# Editing a nanobody against glutaredoxin

## The starting design

The starting design is a 124-residue nanobody (VHH) that sits with all three of its binding loops, the CDRs, against a glutaredoxin from Alphaproteobacteria.

Target sequence: MAKVEIYTGMMCGFCSRALRLLDSKNVQYEQIDVSLSSELRAQMRSRAGGKTSVPQIFIDGDHIGGCRELYALETAGHLDGLLAA

Starting binder: QVQLQESGGGLVQPGSSLRLSCAASGFAFELRNMHWVRQAPGKGPEWVSSINAVTETTNYATSVKGRFSISRDNPSKTLYLQMNSLRPEDSAVYYCARMFYVDYDTGDFEVAYRGQGTQVTVSS

In silico complex, binder last:
Amino acid sequence: MAKVEIYTGMMCGFCSRALRLLDSKNVQYEQIDVSLSSELRAQMRSRAGGKTSVPQIFIDGDHIGGCRELYALETAGHLDGLLAA
Amino acid sequence: QVQLQESGGGLVQPGSSLRLSCAASGFAFELRNMHWVRQAPGKGPEWVSSINAVTETTNYATSVKGRFSISRDNPSKTLYLQMNSLRPEDSAVYYCARMFYVDYDTGDFEVAYRGQGTQVTVSS
């Protein structure tokens, strides 16, 4: 099973939508809440190629992107294969 | 098994160009972020460039930005590095790689898989 990390924040609808998709796949993930931590926001930005918005999702260390990119993988039929790896 | 095979290195003069290739097999190449790392004799390995599988966004170390261009061809499962305006300090063994981790601000990284490398030597 793949290692999944997702950075999230307070009052984030796209975070909720991304989490619902991951929950529907019955995968374990590490949720990293950046709401009140400048350190965690900086960590996210550094790993996400400068992106500052939430969510940011990583599968086996690969930066996937945000909610839109995660759903694009699902719509294309690729997400299950990545998560099973 | 994950296999990566680099090619296209050589001996060239400063200011020349080279195009490196990396043939990939044993994994879903089109779904994985890919990277170039280099290592000069007596030095630690250095992250060079990355390309995101989903967005195709590229990132470069400051030492190569504006001179090097990373690209990929998913149908042929091939990663490329176009190296222009080569300098003696670019001399190194170049590896294509998959990473467990990369920090695009500091250049810190952890390699998951790499190939045997291809030697690039820039000398007059």

All structures and effects reported here are computed predictions, not measurements. Numbering is sequential along each chain, with no antibody scheme. Target residues are always labelled as such; all others are the binder's.

In CDR1, L31 rests against target H78 and L82, and R32 forms salt bridges with target D60 and D62. N33 lies against target D62, hydrogen-bonds to it through its own backbone, and also bonds to the backbone of target H63.

In CDR2, N52 hydrogen-bonds to the target H63 backbone too. V54 leans on the helical target residues E69 and L73, and T55 on target E69.

In CDR3, Y101 lies against target R47. D103 and D105 touch target S46, with D105 adding a hydrogen bond. Y104 covers target G49 and makes a backbone-to-backbone hydrogen bond with target S46.

## L31Y and V102D

Q: Is the L31Y/V102D mutant predicted to outperform the starting design at binding?

A: No, it underperforms badly. It has no reliable placement on the target, so its contacts are unknown. Tyrosine may be too large for leucine's place by target H78 and L82, while aspartate puts a charge where valine only grazes target S46 and R47.

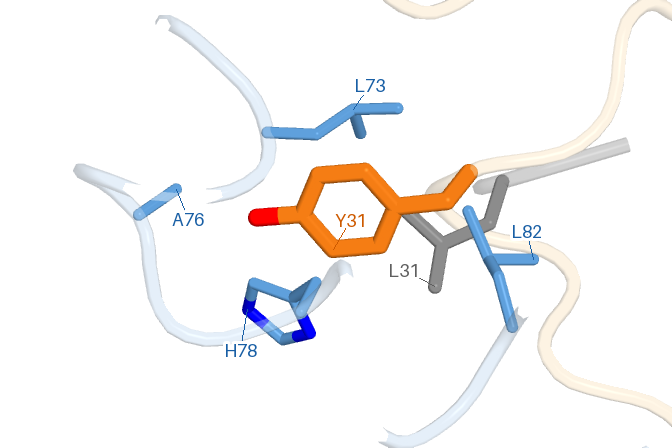
L31Y near target L73, H78 and L82, with the old side chain gray, the new one orange and target residues blue. Dashes in these pictures mark polar contacts in a single prediction; only those that persist from model to model count as bonds in the text.

## V54D and Y104R

Q: Would V54D with Y104R likely compromise the binder's hold?

A: Yes, likely severely, and no dependable pose emerges. Aspartate would replace a nonpolar contact with a negative charge beside target E69, and arginine would bring a positive charge near target R47. Repulsion is plausible at either site.

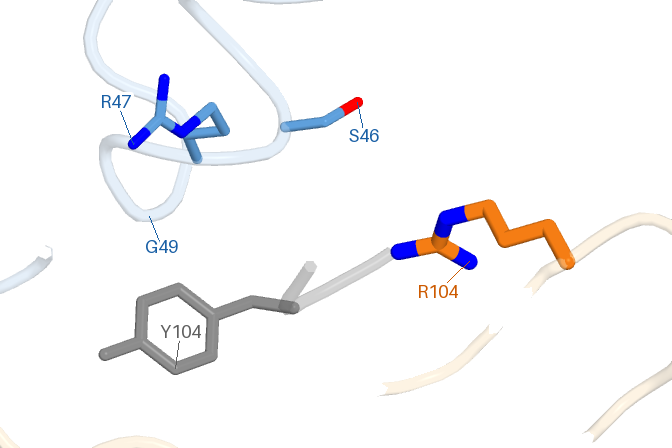
Y104R, laid onto the earlier design's pose, with target S46, R47 and G49.

## T55S and D105E

Q: Does the T55S/D105E mutant retain, exceed or fall short of the running best's predicted binding?

A: It roughly retains it, and neither edit is kept. The longer glutamate preserves the contacts with target S46 and reaches target R45 for a salt bridge. However, serine gives up threonine's contact with target E69, and N52 loses its hydrogen bond. Gain and losses may cancel.

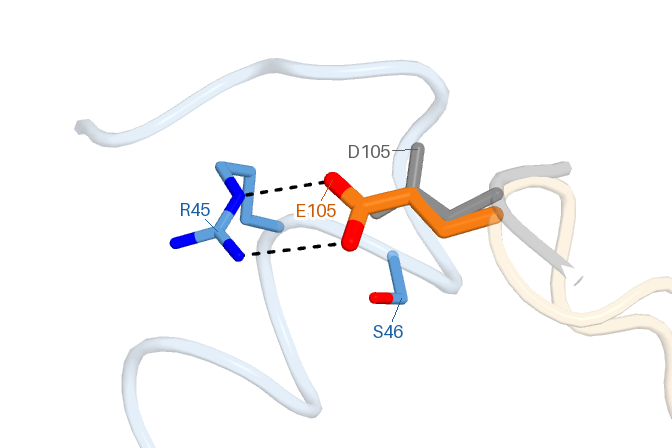
D105E beside target R45 and S46.

## L31N and R32S

Q: If the L31N/R32S mutant were made, would it lose grip on the target?

A: Yes, its predicted grip loosens greatly, and its position becomes uncertain. Asparagine is a polar substitute for leucine against target L82, and serine cannot reproduce arginine's salt bridges with target D60 and D62. Either loss could matter.

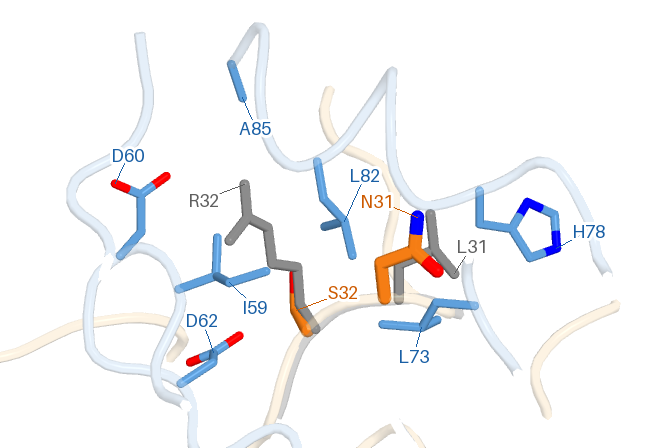
L31N and R32S, laid onto the earlier pose, with target D60, D62, H78 and L82.

## D103H and Y104T

Q: Does the D103H/Y104T mutant outperform the running best in modelled binding?

A: No, it does far worse and finds no convincing fit. Histidine changes shape and charge beside target S46, while threonine probably cannot cover target G49 as the tyrosine ring does.

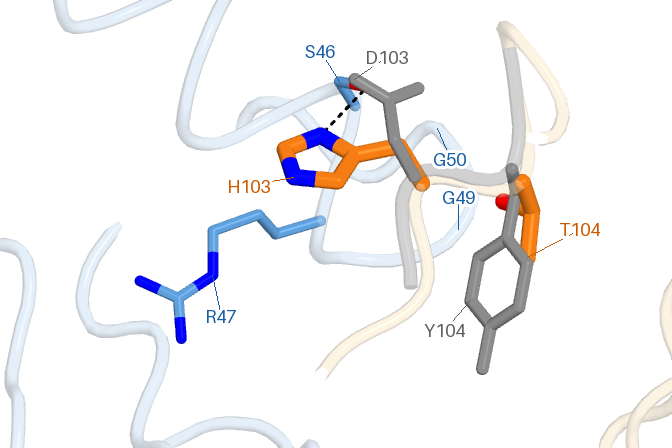
D103H and Y104T near target S46, R47 and G49.

## L31F and N33Y

Q: Would L31F with N33Y likely weaken the hold on the target?

A: Yes, the predicted hold is much weaker, with no trustworthy pose. The compact N33 fits closely against the target strand at D62 and H63, where tyrosine may not fit. Phenylalanine could also crowd target H78 and L82.

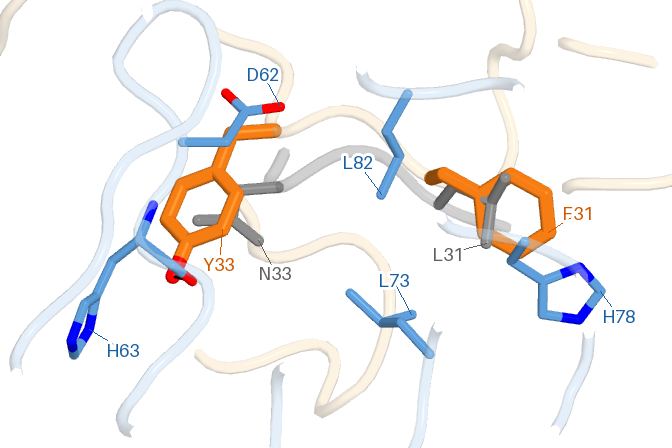
L31F and N33Y with target D62, H63, H78 and L82.

## R32N and Y104L

Q: Is the R32N/Y104L mutant expected to match, exceed or fall short of the running best's binding?

A: It falls far short, and its placement is unresolved. Asparagine lacks the charge that pairs R32 with target D60 and D62. Leucine is hydrophobic but offers no flat ring to lay over target G49.

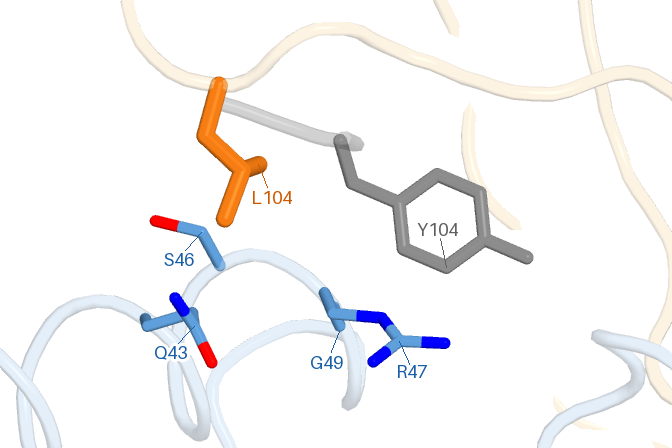
Y104L, laid onto the earlier pose, with target S46, R47 and G49.

## V54M and Y101E

Q: Would a V54M/Y101E mutant lose grip?

A: Yes, its grip is predicted to loosen sharply, leaving no clear binding geometry. Glutamate might seem a natural partner for target R47, but it sacrifices the ring that lies against that arginine. Methionine may also be too long for valine's place by target E69 and L73.

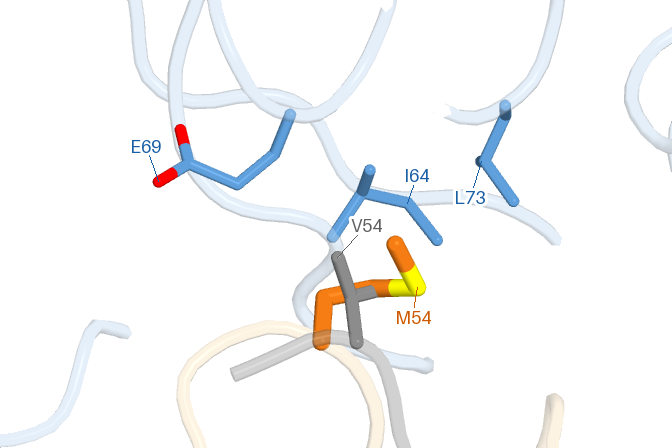
V54M with target I64, E69 and L73.

## A28P and F100Y

Q: Is the A28P/F100Y mutant predicted to bind better than the running best?

A: No, they perform about alike, so the starting design stays. Position 28 makes no lasting target contact as alanine or proline. F100 skims target G61, and Y100 skims target D60 and G61. Such marginal contacts are consistent with little change.

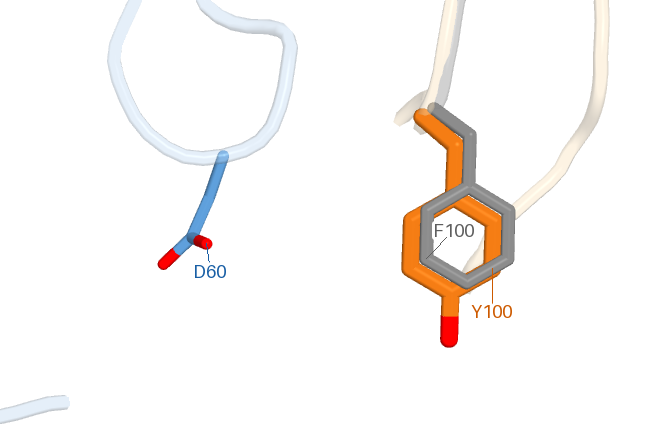
F100Y near target D60.

## D103N and Y104S

Q: Would D103N with Y104S likely compromise the hold?

A: Yes, probably by a wide margin, and the mutant cannot be placed reliably. Asparagine keeps aspartate's size beside target S46 but drops its charge, while serine removes the ring over target G49. Their effects cannot be separated.

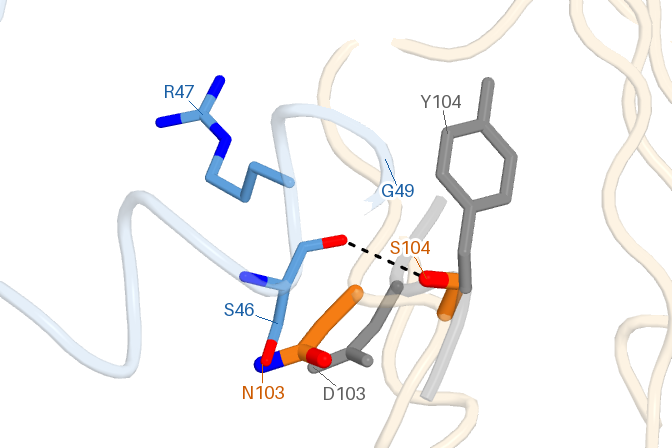
D103N and Y104S with target S46, R47 and G49.

## R32L and D103S

Q: Does the R32L/D103S mutant keep, exceed or fall below the running best's computed binding?

A: It falls far below, without a credible pose. Leucine would face the acidic target D60 and D62 with no balancing charge, a likely cost. Serine may also weaken the contact between position 103 and target S46.

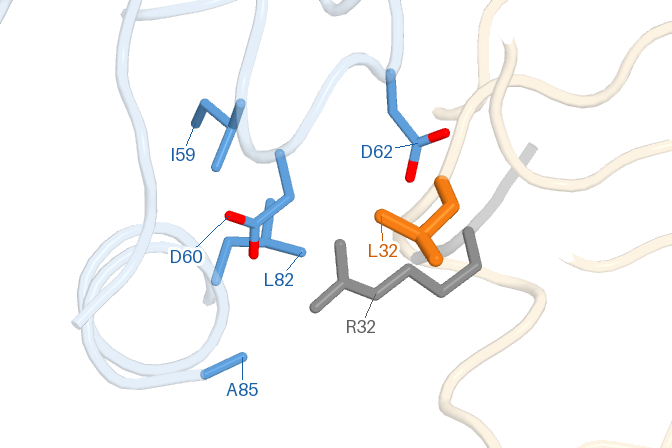
R32L with target I59, D60 and D62.

## E30F and D105E

Q: If the E30F/D105E mutant were made, would its grip slip?

A: No, its predicted grip tightens, and it becomes the running best. E30 has no stable target contact, whereas F30 settles against target H78. E105 again bridges to target R45 while still hydrogen-bonding to target S46, and this time the CDR2 contacts survive. Both edits plausibly help, though neither is tested alone.

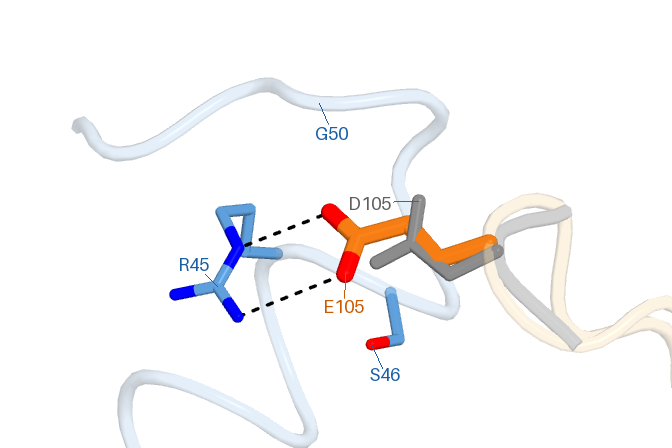
D105E with target R45, S46 and G50.

## F100P and D103N

Q: Does the F100P/D103N mutant outperform the running best in predicted binding?

A: No, it underperforms heavily and has no dependable pose. In the running best, F100 only brushes target D60 and G61, and D103 only brushes target S46, so direct contacts explain little. Proline may distort CDR3, or the loop may need aspartate at position 103.

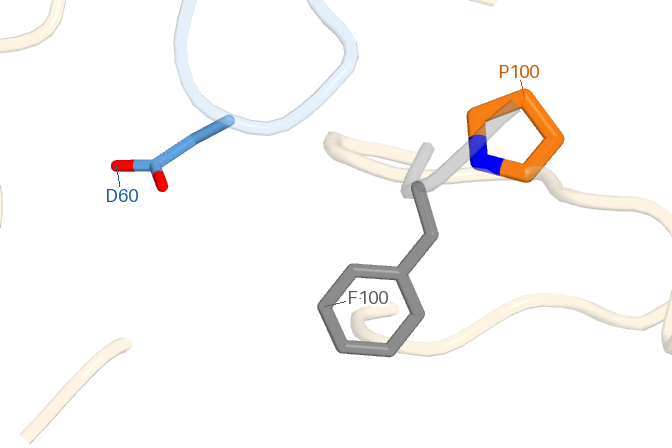
F100P, laid onto the earlier pose, near target D60.

## T57E and T58K

Q: Would T57E with T58K likely compromise the binder's hold?

A: Unlikely; the hold would probably tighten, and both edits carry forward. Neither threonine engages the target steadily, but E57 forms a salt bridge with K51 in a target loop. That pairing is a plausible source of the gain. K58 makes no lasting contact, though it could act indirectly.

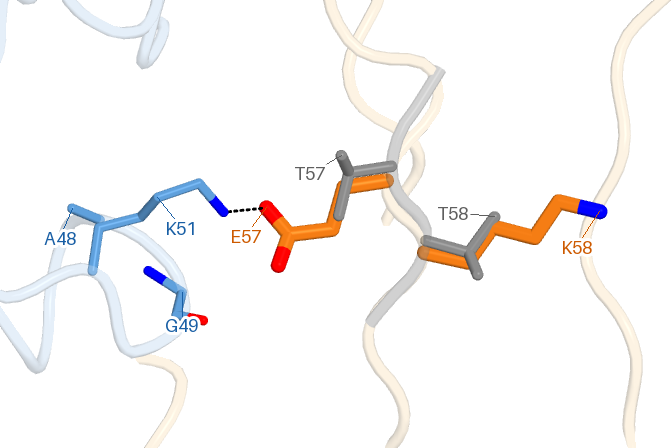
T57E and T58K with target A48, G49 and K51.

## Y101R and Y104F

Q: Does the Y101R/Y104F mutant retain, exceed or fall short of the running best's modelled binding?

A: It falls far short. F104 preserves tyrosine's backbone bond to target S46 and its contacts with target R47 and G49, and adds target A48. R101 still lies against target R47, but now two positive charges sit together. Repulsion is the likelier cause, although losing the Y104 hydroxyl may contribute.

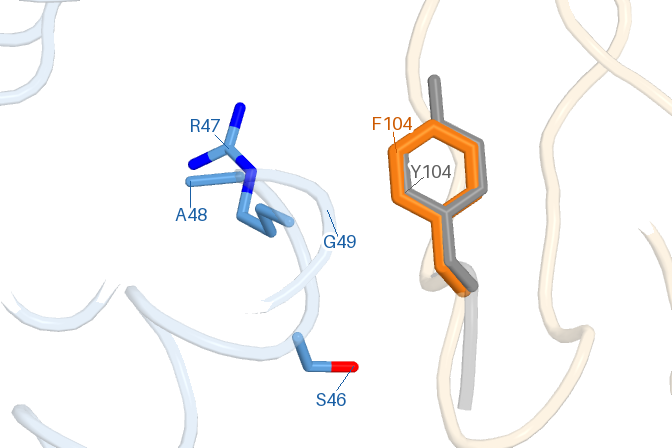
Y104F with target S46, R47, A48 and G49.

## M99L and F100L

Q: Is the M99L/F100L mutant expected to outperform the running best at binding?

A: Yes, it outperforms, and it becomes the running best. Before and after, position 99 only grazes target D60 and D62, and position 100 target D60 and G61. The contacts do not explain the gain.

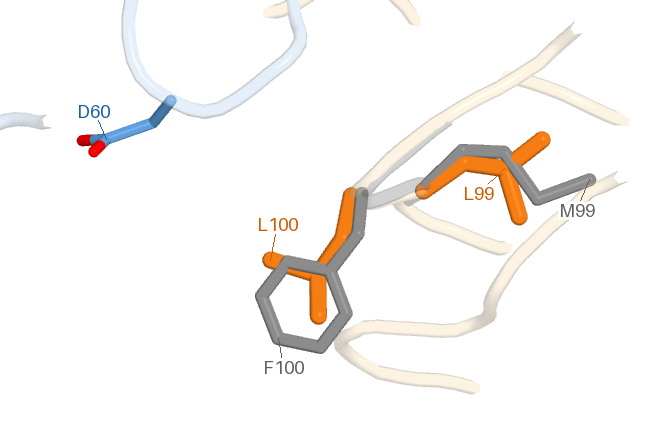
M99L and F100L near target D60.

## L100V and E105P

Q: Would L100V with E105P likely undermine the hold?

A: Yes, the predicted loss is large. Valine keeps leucine's glancing contacts, but proline loses both the salt bridge with target R45 and the contact with target S46. Y101 also comes away from target R47, suggesting a wider disturbance of CDR3.

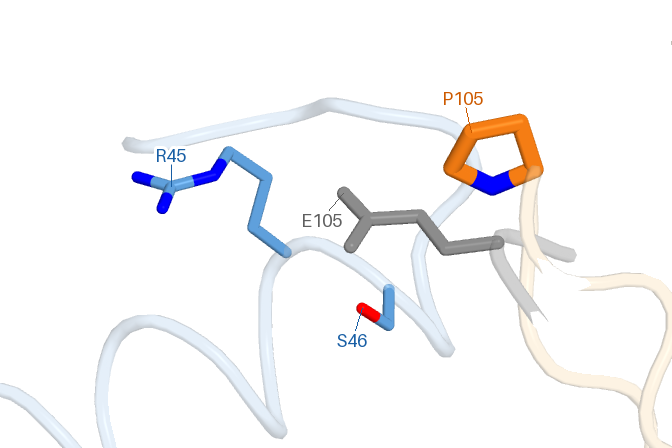
E105P beside target R45 and S46.

## F30L and E105R

Q: If the F30L/E105R mutant were made, would it lose grip?

A: Yes, its grip is expected to loosen, so the running best stands. Leucine hardly reaches target H78, where phenylalanine sits snugly. R105 hydrogen-bonds to target S46 but has the wrong charge to pair with target R45. D103 also loses the hydrogen bond to target S46 that it makes in the running best.

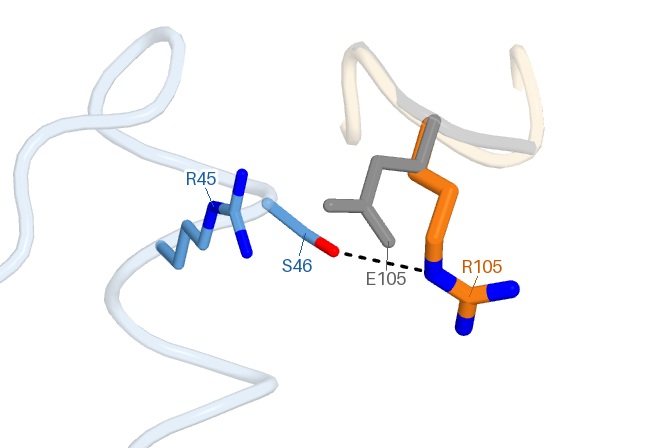
E105R beside target R45 and S46.

## The resulting design

The overall best carries E30F, T57E, T58K, M99L, F100L and D105E. Its predicted binding is far better than the start's, and its interface is modelled with confidence.

Final binder: QVQLQESGGGLVQPGSSLRLSCAASGFAFFLRNMHWVRQAPGKGPEWVSSINAVTEEKNYATSVKGRFSISRDNPSKTLYLQMNSLRPEDSAVYYCARLLYVDYETGDFEVAYRGQGTQVTVSS

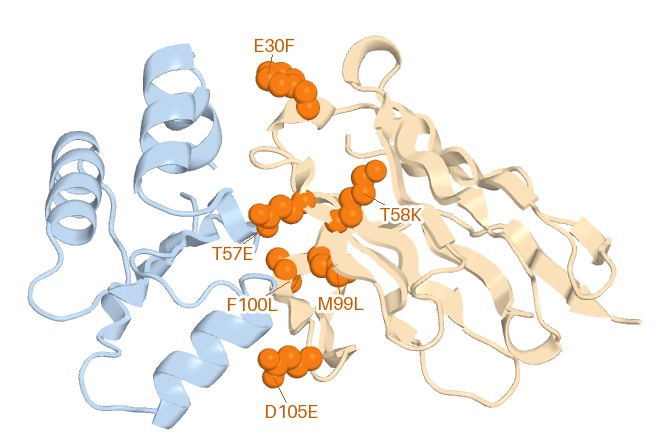
The whole final complex, with the target pale blue, the binder pale orange and side chains that differ from the start as orange spheres.

## What this target wants from a binder

Because the edits come in pairs, preferences at single positions are inferences. The predictions favor complementary charges: arginine at binder position 32 for target D60, and glutamates at 57 and 105 for target K51 and R45.

They also favor well-sized packing groups: aromatic F30 on target H78, L31 against target H78 and L82, compact V54 by target E69 and L73, and T55 by target E69. The rings of Y101 and Y104 cover target R47 and G49. Small polar side chains supply hydrogen bonds, from N33 and N52 to the target H63 backbone and from D103 to target S46. Leucines at binder positions 99 and 100 are favored together, for reasons the contacts leave open.

The predictions argue against placing like charges beside target R45, R47 or E69, removing the charge of R32, or stripping the rings from Y101 and Y104. They also disfavor mutants with bulkier residues at binder positions 31, 33 or 54, replacements for D103, or proline at 100 or 105 in CDR3.